# Mutating a minibinder against a pyrophosphokinase

The target is 2-amino-4-hydroxy-6-hydroxymethyldihydropteridine pyrophosphokinase from the Bacteroidota/Chlorobiota group.

Target sequence: MPLRTVLLSLGSNLEPRRERIHEAMTAIAAEILSDCRPSSLYETDPVGYTDQPAFINAALVGTTDLEPEEVHRRCKALEVRLGRTKRERWREREIDVDVILITDVVIGTDALEIPHPRMQERRFVLQPCAEVAPFMIHPILGRSVEDLLARCPDTSAVKVVDSPPVLSPHAHP

Starting binder, the first baseline: RKKLFRVYLKPTNSGELTLEERYDNVLEAAREKGEDDEEAIEKVDKIFERYYGREFEEMLRRRRRRR

The two are predicted to dock like this:
Amino acid sequence: MPLRTVLLSLGSNLEPRRERIHEAMTAIAAEILSDCRPSSLYETDPVGYTDQPAFINAALVGTTDLEPEEVHRRCKALEVRLGRTKRERWREREIDVDVILITDVVIGTDALEIPHPRMQERRFVLQPCAEVAPFMIHPILGRSVEDLLARCPDTSAVKVVDSPPVLSPHAHP
Amino acid sequence: RKKLFRVYLKPTNSGELTLEERYDNVLEAAREKGEDDEEAIEKVDKIFERYYGREFEEMLRRRRRRR
Repeated sequence: MPLRTVLLSLGSNLEPRRERIHEAMTAIAAEILSDCRPSSLYETDPVGYTDQPAFINAALVGTTDLEPEEVHRRCKALEVRLGRTKRERWREREIDVDVILITDVVIGTDALEIPHPRMQERRFVLQPCAEVAPFMIHPILGRSVEDLLARCPDTSAVKVVDSPPVLSPHAHP
Repeated sequence: RKKLFRVYLKPTNSGELTLEERYDNVLEAAREKGEDDEEAIEKVDKIFERYYGREFEEMLRRRRRRR
């Protein structure tokens, strides 16, 4: 299979949120995608009266020759692996890793949909994605990620809270 | 067994295509993968209806009238 660009969205609302995202990105860069570029980390302001922590969201772009279903499977296995290291009474402790776009791929199955079905309505997805892949095209809507962000009806505040993680294992001299 | 709807589009400047041209590209790619025509059309129509709603339905009506 030829190499394709893959755009992922990551999220966590369970402390330590930043470390969970960093760990997930490091694993993705080691196991799933090549030539990864991480976004900054963003926080969505909590709206309403929930006691839940706000999400930290980020995006990761890279390349792969894996089949799209295999990329998805590995992302979901990673969610389980990283969530299962916590033995809380909650069944789901998370890092979310979602496939947003793969260049020139449309998939619609019960288990997987690419493009991600509501990405165009979610500023917390689009803002980090536009940082790393502004010109990547949504094949159904015919618009770049940056154009989708400009048109996004979601007005929730999405603020940078940290710089892009360093994913290289090599020490800097 | 269940068929996976999966298509690889030909490299194009899809951002410059019309709605109908994008629809045709996705549908053609689904047919090239050996999908059953009825099943492929149903799946592609469901996807485009979700994104475009009434605009897509109007496009389909115009398309049918051009036979």

All structures and binding outcomes here are computed predictions, and none is a measurement.

## 1. Positions 5, 22, 48 and 52

With phenylalanine 5 to tryptophan, arginine 22 to alanine, phenylalanine 48 to methionine and tyrosine 52 to phenylalanine installed, the binder is predicted to be far inferior. It has no reliable pose, so the baseline stays.

In the baseline, binder Phe5 pairs its backbone with target Gly108. Binder Arg22 and Tyr52 hydrogen-bond to the backbone of target Ile140, while binder Phe48 rests against that residue. Alanine and phenylalanine cannot make those side-chain bonds, a plausible cost, though no mutation is isolated.

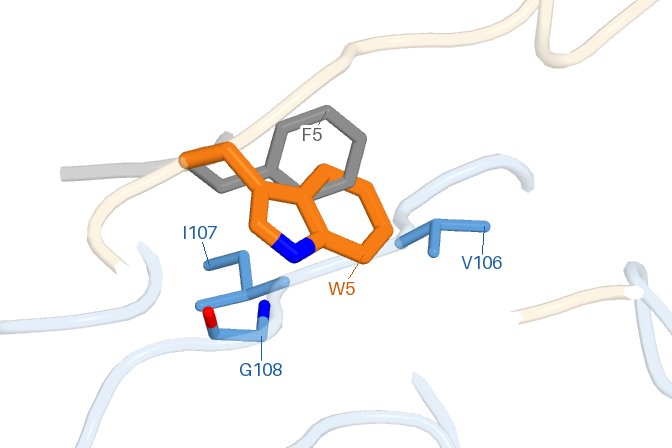
Phenylalanine 5 to tryptophan near target Val106, Ile107 and Gly108, with the old side chain gray, the new one orange and target residues blue. The close-ups each come from a single predicted structure, whose polar contacts are dashed; the discussion ignores those that don't recur across predictions.

## 2. Positions 47 and 51

If you make isoleucine 47 to leucine and tyrosine 51 to leucine, predicted binding goes down sharply. No dependable pose emerges, and both are dropped.

Binder Ile47 touches target Ile140, and binder Tyr51 lies against target Gln120, His138, Ile140 and Leu141. Both replacements are hydrophobic, so I suspect shape matters here: one moves a branch point and the other removes a broad ring.

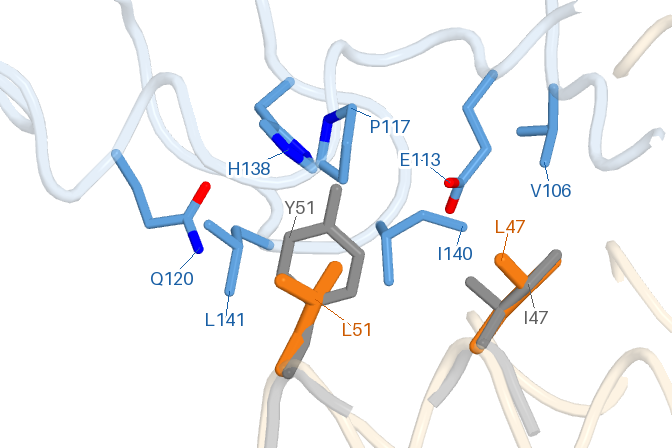
Tyrosine 51 to leucine and isoleucine 47 to leucine, with target Gln120, His138, Ile140 and Leu141.

## 3. Positions 2 and 6

I'd call lysine 2 to arginine plus arginine 6 to asparagine about neutral for predicted binding. The baseline is unchanged.

Binder position 2 loses a marginal contact with target Asp110. Binder Arg6 gives up salt bridges to target Glu67 and Glu69, but asparagine hydrogen-bonds to Glu69 and still touches target Ile107. Binder Tyr52 also gains a bond to the backbone of target Leu141. A positive charge at position 6 therefore looks dispensable in this setting.

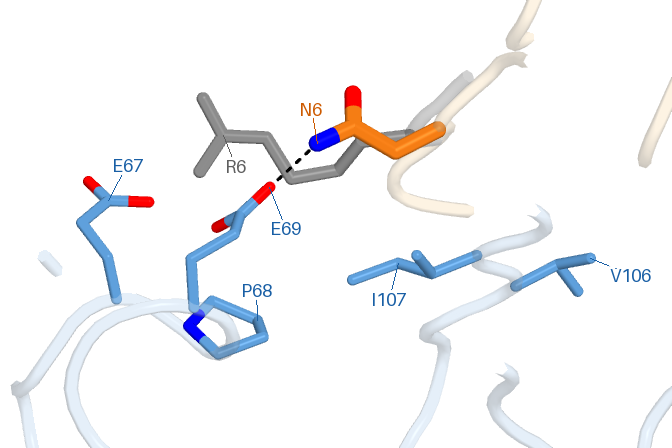
Arginine 6 to asparagine beside target Glu67, Glu69 and Ile107.

## 4. Positions 4, 35 and 51

Against the baseline, the variant with leucine 4 to proline, glutamate 35 to isoleucine and tyrosine 51 to phenylalanine wins on predicted affinity. It becomes the baseline.

Binder Phe51 keeps the tyrosine's contacts and adds target Pro117, suggesting that this patch suits a ring without a hydroxyl. Binder Pro4 only grazes target Thr109, where leucine rested on both Thr109 and Glu69, and position 35 stays off the interface. Binder Tyr52 gains the backbone bond to target Leu141, while binder Arg22 loses touch with that residue. The credit belongs to the set.

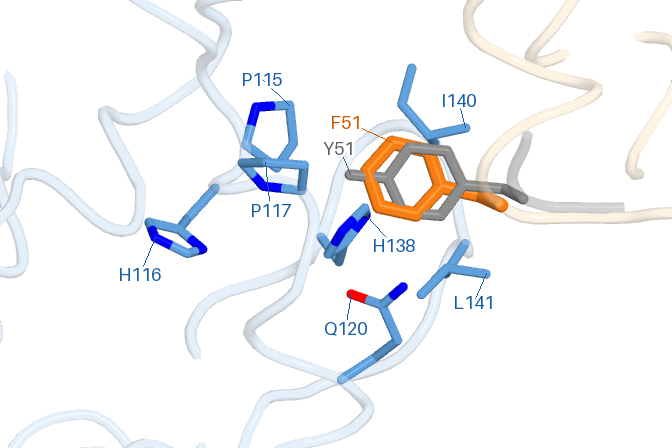
Tyrosine 51 to phenylalanine among target Pro117, Gln120, His138, Ile140 and Leu141.

## 5. Positions 8 and 14

With tyrosine 8 to phenylalanine and serine 14 to methionine installed, the model expects a superior binder. Both carry forward.

Binder residue 8, on the strand, loses its hydrogen bond to target Glu67 but keeps target Met1, Pro68 and Val105 and adds Arg4. Binder Met14 settles against target Pro139, which the small, polar serine only brushed. Added nonpolar contact may outweigh the lost bond.

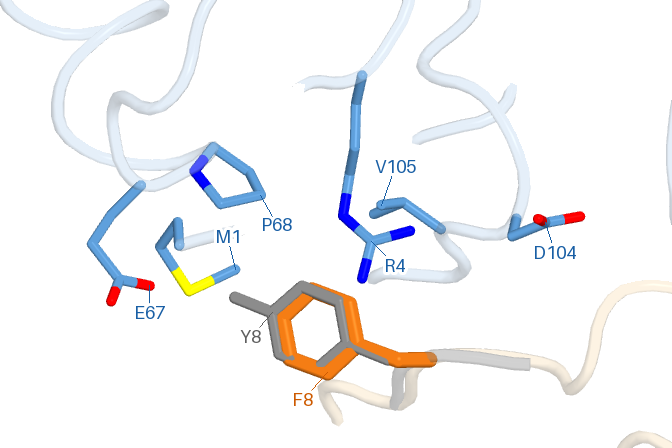
Tyrosine 8 to phenylalanine near target Met1, Arg4, Glu67, Pro68 and Val105.

## 6. Positions 5, 8 and 22

If you make phenylalanine 5 to tyrosine, phenylalanine 8 to tyrosine and arginine 22 to methionine, computed binding falls steeply. The pose is uncertain, and the baseline holds.

Binder Tyr8 was compatible with a pose earlier, so I look first at the other mutations. Binder Tyr5 adds a hydroxyl to the ring beside target Gly108, and binder Met22 cannot reproduce arginine's side-chain bond to the backbone of target Ile140.

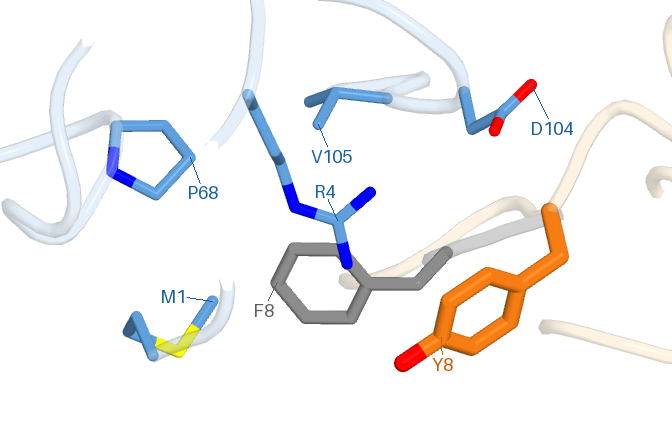
Phenylalanine 8 to tyrosine, with the variant laid onto the earlier design's pose near target Met1, Arg4, Pro68 and Val105.

## 7. Positions 26, 47, 50 and 51

I'd call valine 26 to alanine, isoleucine 47 to glutamine, arginine 50 to tyrosine and phenylalanine 51 to tyrosine a heavy loser for predicted binding. The model cannot place this variant convincingly, and it is discarded.

Binder Val26 skims target Ile140 and binder Ile47 sits against it, so shrinking one and making the other polar may weaken that hydrophobic contact. Binder Tyr50 also lacks the charge for arginine's salt bridge to target Glu113. Binder Tyr51 simply restores the starting residue.

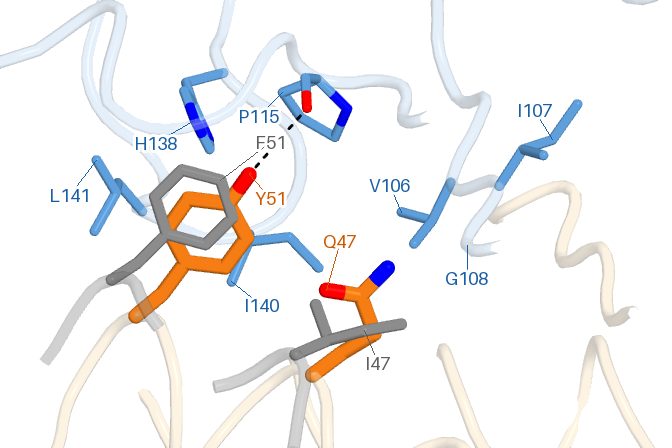
Phenylalanine 51 to tyrosine and isoleucine 47 to glutamine, near target Val106, His138, Ile140 and Leu141.

## 8. Positions 5, 9 and 47

Against the baseline, the variant with phenylalanine 5 to asparagine, leucine 9 to proline and isoleucine 47 to alanine loses badly on predicted affinity. None is kept.

The binder shifts. Its residues 5 and 9 lose their backbone bonds to target Gly108 and Asp104, and its Ala47 only skims target Ile140 and the strand nearby. Binder Arg6 loses its salt bridges, and binder Lys33 approaches the like-charged target Arg4. Proline has no backbone NH and restricts the chain, so it may disrupt the strand pairing.

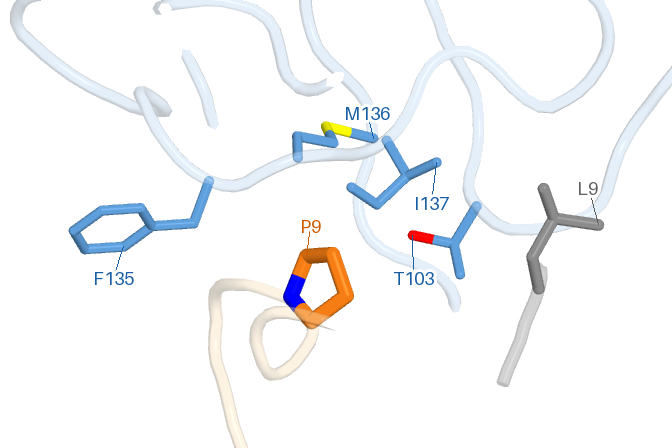
Leucine 9 to proline, with the old binder laid onto the new pose near target Thr103, Phe135, Met136 and Ile137.

## 9. Positions 9 and 14

With leucine 9 to lysine and methionine 14 to isoleucine installed, the predicted binder is much inferior. No trustworthy pose results, and the baseline remains.

Binder Leu9 lies against target Asp104 and Val106. Lysine might seem a match for the aspartate, but it could be a poor neighbor for the valine. Alternatively, branched isoleucine at binder position 14 may fit target Pro139 less well than flexible methionine.

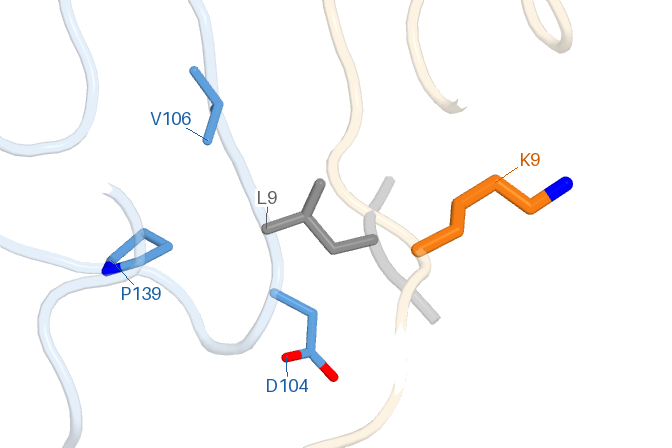
Leucine 9 to lysine beside target Asp104, Val106 and Pro139.

## 10. Positions 5, 14 and 15

If you make phenylalanine 5 to histidine, methionine 14 to serine and glycine 15 to glutamate, modelled binding drops a long way. The pose is unresolved, and the set is rejected.

Binder His5 puts a more polar ring by target Gly108, and Ser14 undoes the mutation that reached target Pro139. Binder Glu15 brings bulk and charge where glycine just brushes target Ile137 and Gly142. The added polarity may suit these surfaces poorly.

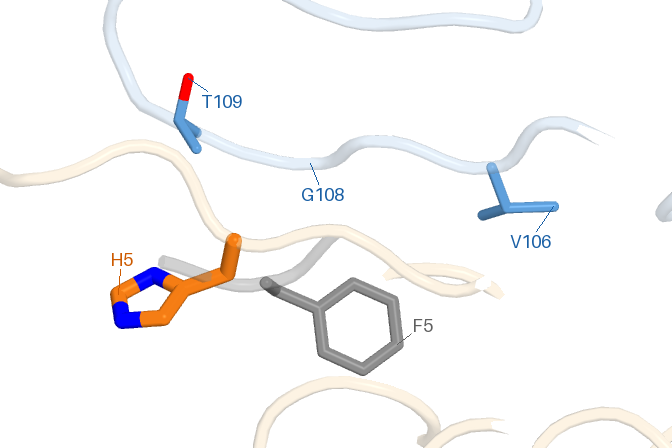
Phenylalanine 5 to histidine near target Val106, Gly108 and Thr109.

## 11. Positions 4, 6, 22 and 51

I'd call proline 4 to isoleucine, arginine 6 to alanine, arginine 22 to leucine and phenylalanine 51 to leucine a loser for predicted binding. The baseline stands.

Binder Ala6 loses target Glu67 and Glu69, Leu22 loses the bond to target Ile140, and Leu51 no longer reaches target Pro117 or His138. Binder Ile4 gains a firmer hold on target Thr109, and binder Met14 adds target Asp104 and Ile137, apparently too little to compensate. Leucine at 51 does permit a pose here, so it need not explain variant 2 alone.

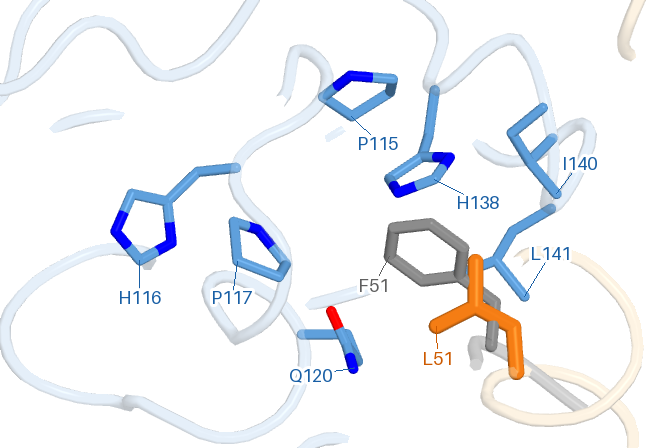
Phenylalanine 51 to leucine among target Pro117, Gln120, His138, Ile140 and Leu141.

## 12. Positions 15, 24, 43 and 44

Against the baseline, the variant with glycine 15 to alanine, aspartate 24 to glutamate, lysine 43 to glutamine and valine 44 to threonine wins on computed affinity. It is the new baseline.

Binder Ala15 now rests against target Ile137, and a methyl group may also stiffen this loop. Binder Gln43 just grazes target Gly108, while helix positions 24 and 44 make no lasting target contact. Alanine offers the most visible explanation, but it isn't tested alone.

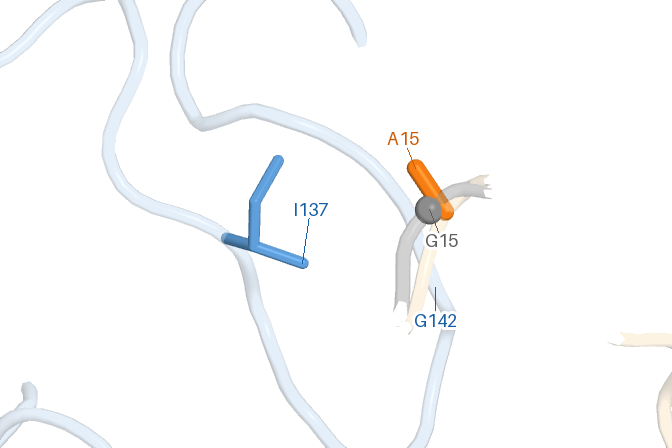
Glycine 15 to alanine beside target Ile137 and Gly142.

## 13. Positions 6, 15, 22 and 48

With arginine 6 to tyrosine, alanine 15 to histidine, arginine 22 to asparagine and phenylalanine 48 to leucine installed, the prediction is a far poorer binder. It finds no credible pose and is set aside.

Binder Tyr6 cannot form salt bridges with the target's glutamates, although variant 3 manages without them. Binder His15 may crowd target Ile137. Binder Asn22 may be too short to reach the backbone of target Ile140, and Leu48 offers that residue less surface.

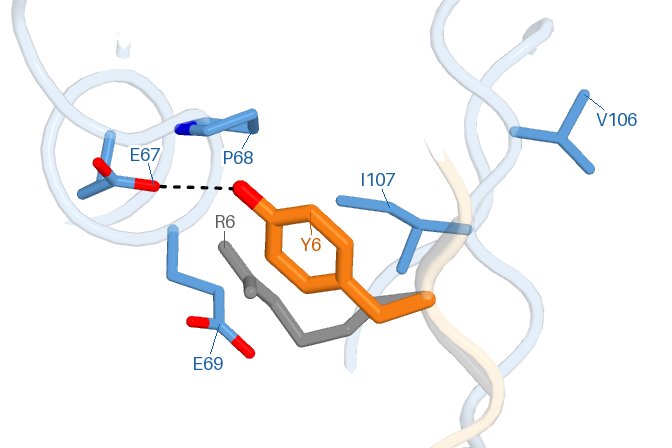
Arginine 6 to tyrosine near target Glu67, Glu69 and Ile107.

## 14. Positions 25 and 39

If you make asparagine 25 to valine and glutamate 39 to aspartate, predicted binding goes up. Both join the baseline.

Neither binder position touches the target consistently, before or after, so the contacts don't explain the gain. Both lie in helices, and an effect on the binder's own fold is only a guess.

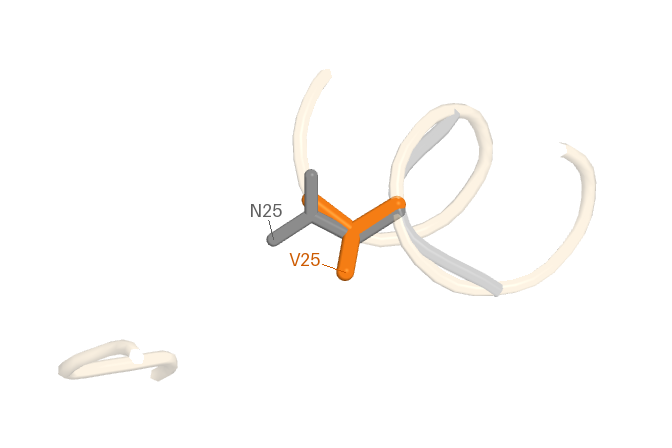
Asparagine 25 to valine, with no target residue close enough to be drawn.

## 15. Positions 22, 51 and 52

I'd call arginine 22 to leucine, phenylalanine 51 to tyrosine and tyrosine 52 to phenylalanine a loser for modelled binding. They are not carried forward.

Binder Leu22 still touches target Gly142, and Phe52 still touches target Ile140 and Leu141, but their hydrogen bonds to that loop's backbone vanish. Binder Tyr51 and Arg50 lose target Pro117, and binder Ala15 loses target Ile137. I infer that nonpolar contact alone serves this loop less well than contact plus hydrogen bonds.

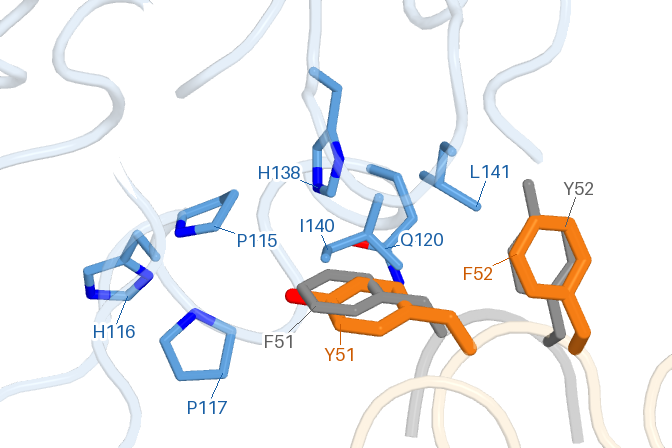
Phenylalanine 51 to tyrosine and tyrosine 52 to phenylalanine, near target Pro117, His138, Ile140 and Leu141.

## 16. Positions 7, 8 and 47

Against the baseline, the variant with valine 7 to phenylalanine, phenylalanine 8 to methionine and isoleucine 47 to phenylalanine loses heavily on predicted affinity. The baseline is retained.

Binder Phe7 keeps its backbone bond and contact with target Val106, while Met8 loses target Met1. Binder Phe47 spreads onto target Val106, Ile107, Gly108 and Pro115. However, binder Met14 and Ala15 lose target Pro139 and Ile137, and binder Arg22 loses its bond to target Ile140. The added bulk may be levering the binder off that loop.

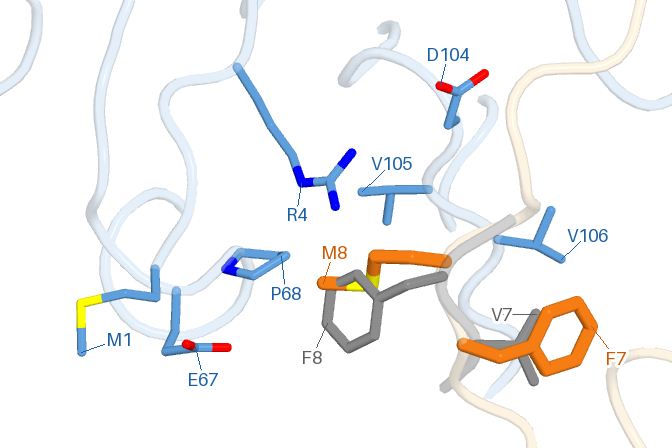
Phenylalanine 8 to methionine and valine 7 to phenylalanine, near target Met1, Arg4, Pro68, Val105 and Val106.

## 17. Positions 5 and 7

With phenylalanine 5 to leucine and valine 7 to glycine installed, the model expects a far weaker binder. Neither is adopted.

The backbone bonds to target Gly108 and Val106 survive, but binder Gly7 has no side chain to lay against Val106. Binder Leu5 moves its contact from Gly108 to Val106, which binder Val26 also reaches. Glycine is a poor strand former, so lost rigidity may add to the lost contact.

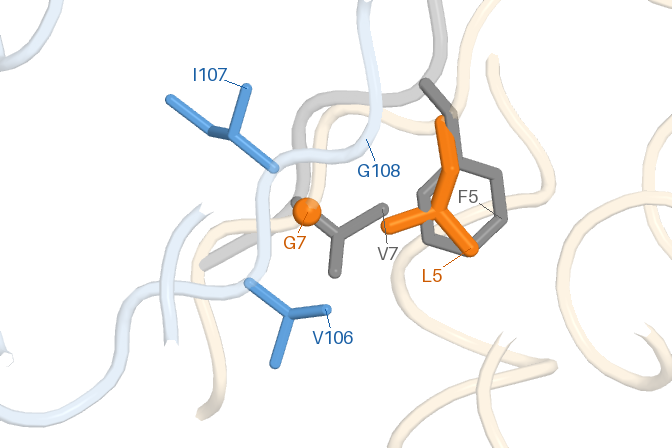
Phenylalanine 5 to leucine and valine 7 to glycine along target Val106, Ile107 and Gly108.

## 18. Positions 9, 14, 35 and 51

If you make leucine 9 to glycine, methionine 14 to phenylalanine, isoleucine 35 to leucine and phenylalanine 51 to tyrosine, expected binding goes far down. The placement is unreliable, and the baseline stays.

Binder Gly9 removes the side chain lying against target Asp104 and Val106, and Phe14 may be too bulky beside target Pro139. These seem likelier causes than the others, since binder position 35 is off the interface and Tyr51 allows a pose elsewhere.

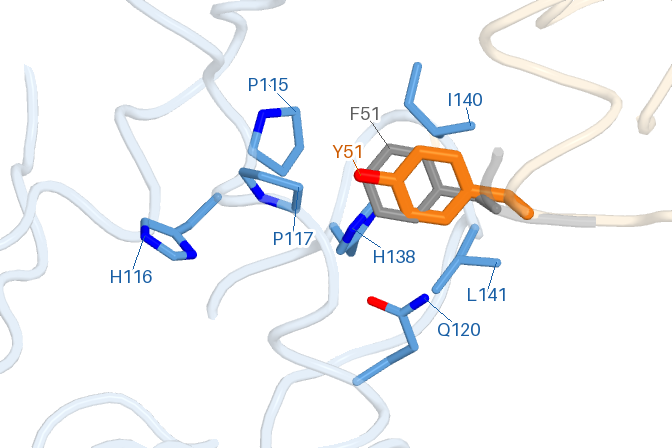
Phenylalanine 51 to tyrosine among target Pro117, Gln120, His138, Ile140 and Leu141.

## What this target wants from a binder

The best design is variant 14, which includes the mutations from variants 4, 5 and 12. It is predicted to bind far better than the start, with a confidently modelled interface.

Final sequence: RKKPFRVFLKPTNMAELTLEERYEVVLEAAREKGIDDEDAIEQTDKIFERFYGREFEEMLRRRRRRR

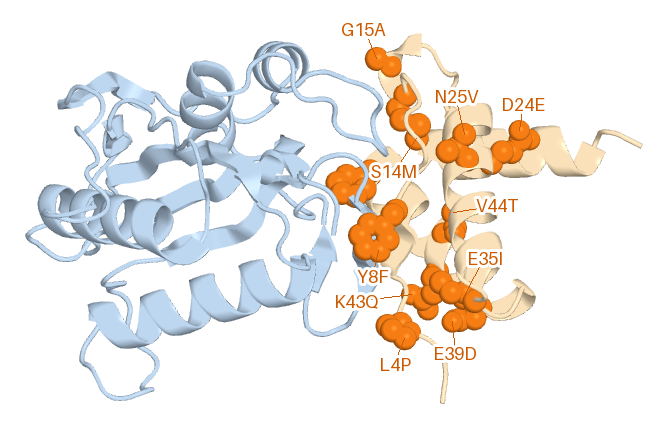
The whole final complex, with the target pale blue, the binder pale orange and side chains that differ from the start as orange spheres.

The predictions favor backbone pairing of binder Phe5, Val7 and Leu9 with target Gly108, Val106 and Asp104, with nonpolar side chains at each. Binder Phe8 covers target Met1, Arg4, Pro68 and Val105. Binder Arg6 complements target Glu67 and Glu69, though a neutral hydrogen-bonding residue looks workable.

Around target Ile140 and Leu141, the predictions favor a hydrophobic cluster of binder Ile47, Phe48 and Phe51, with the last also reaching target Pro117. They favor hydrogen-bond donors, binder Arg22 and Tyr52, for that loop's backbone. At the edges, flexible binder Met14 meets target Pro139, small binder Ala15 meets target Ile137, and positive binder Arg50 pairs with target Glu113.

They disfavor glycine or proline in the paired segment, added bulk at binder positions 7 and 47 together, polar replacements at nonpolar contacts, and loss of the donors at 22 and 52. Because every variant changes more than one residue, these preferences are inferences from combinations.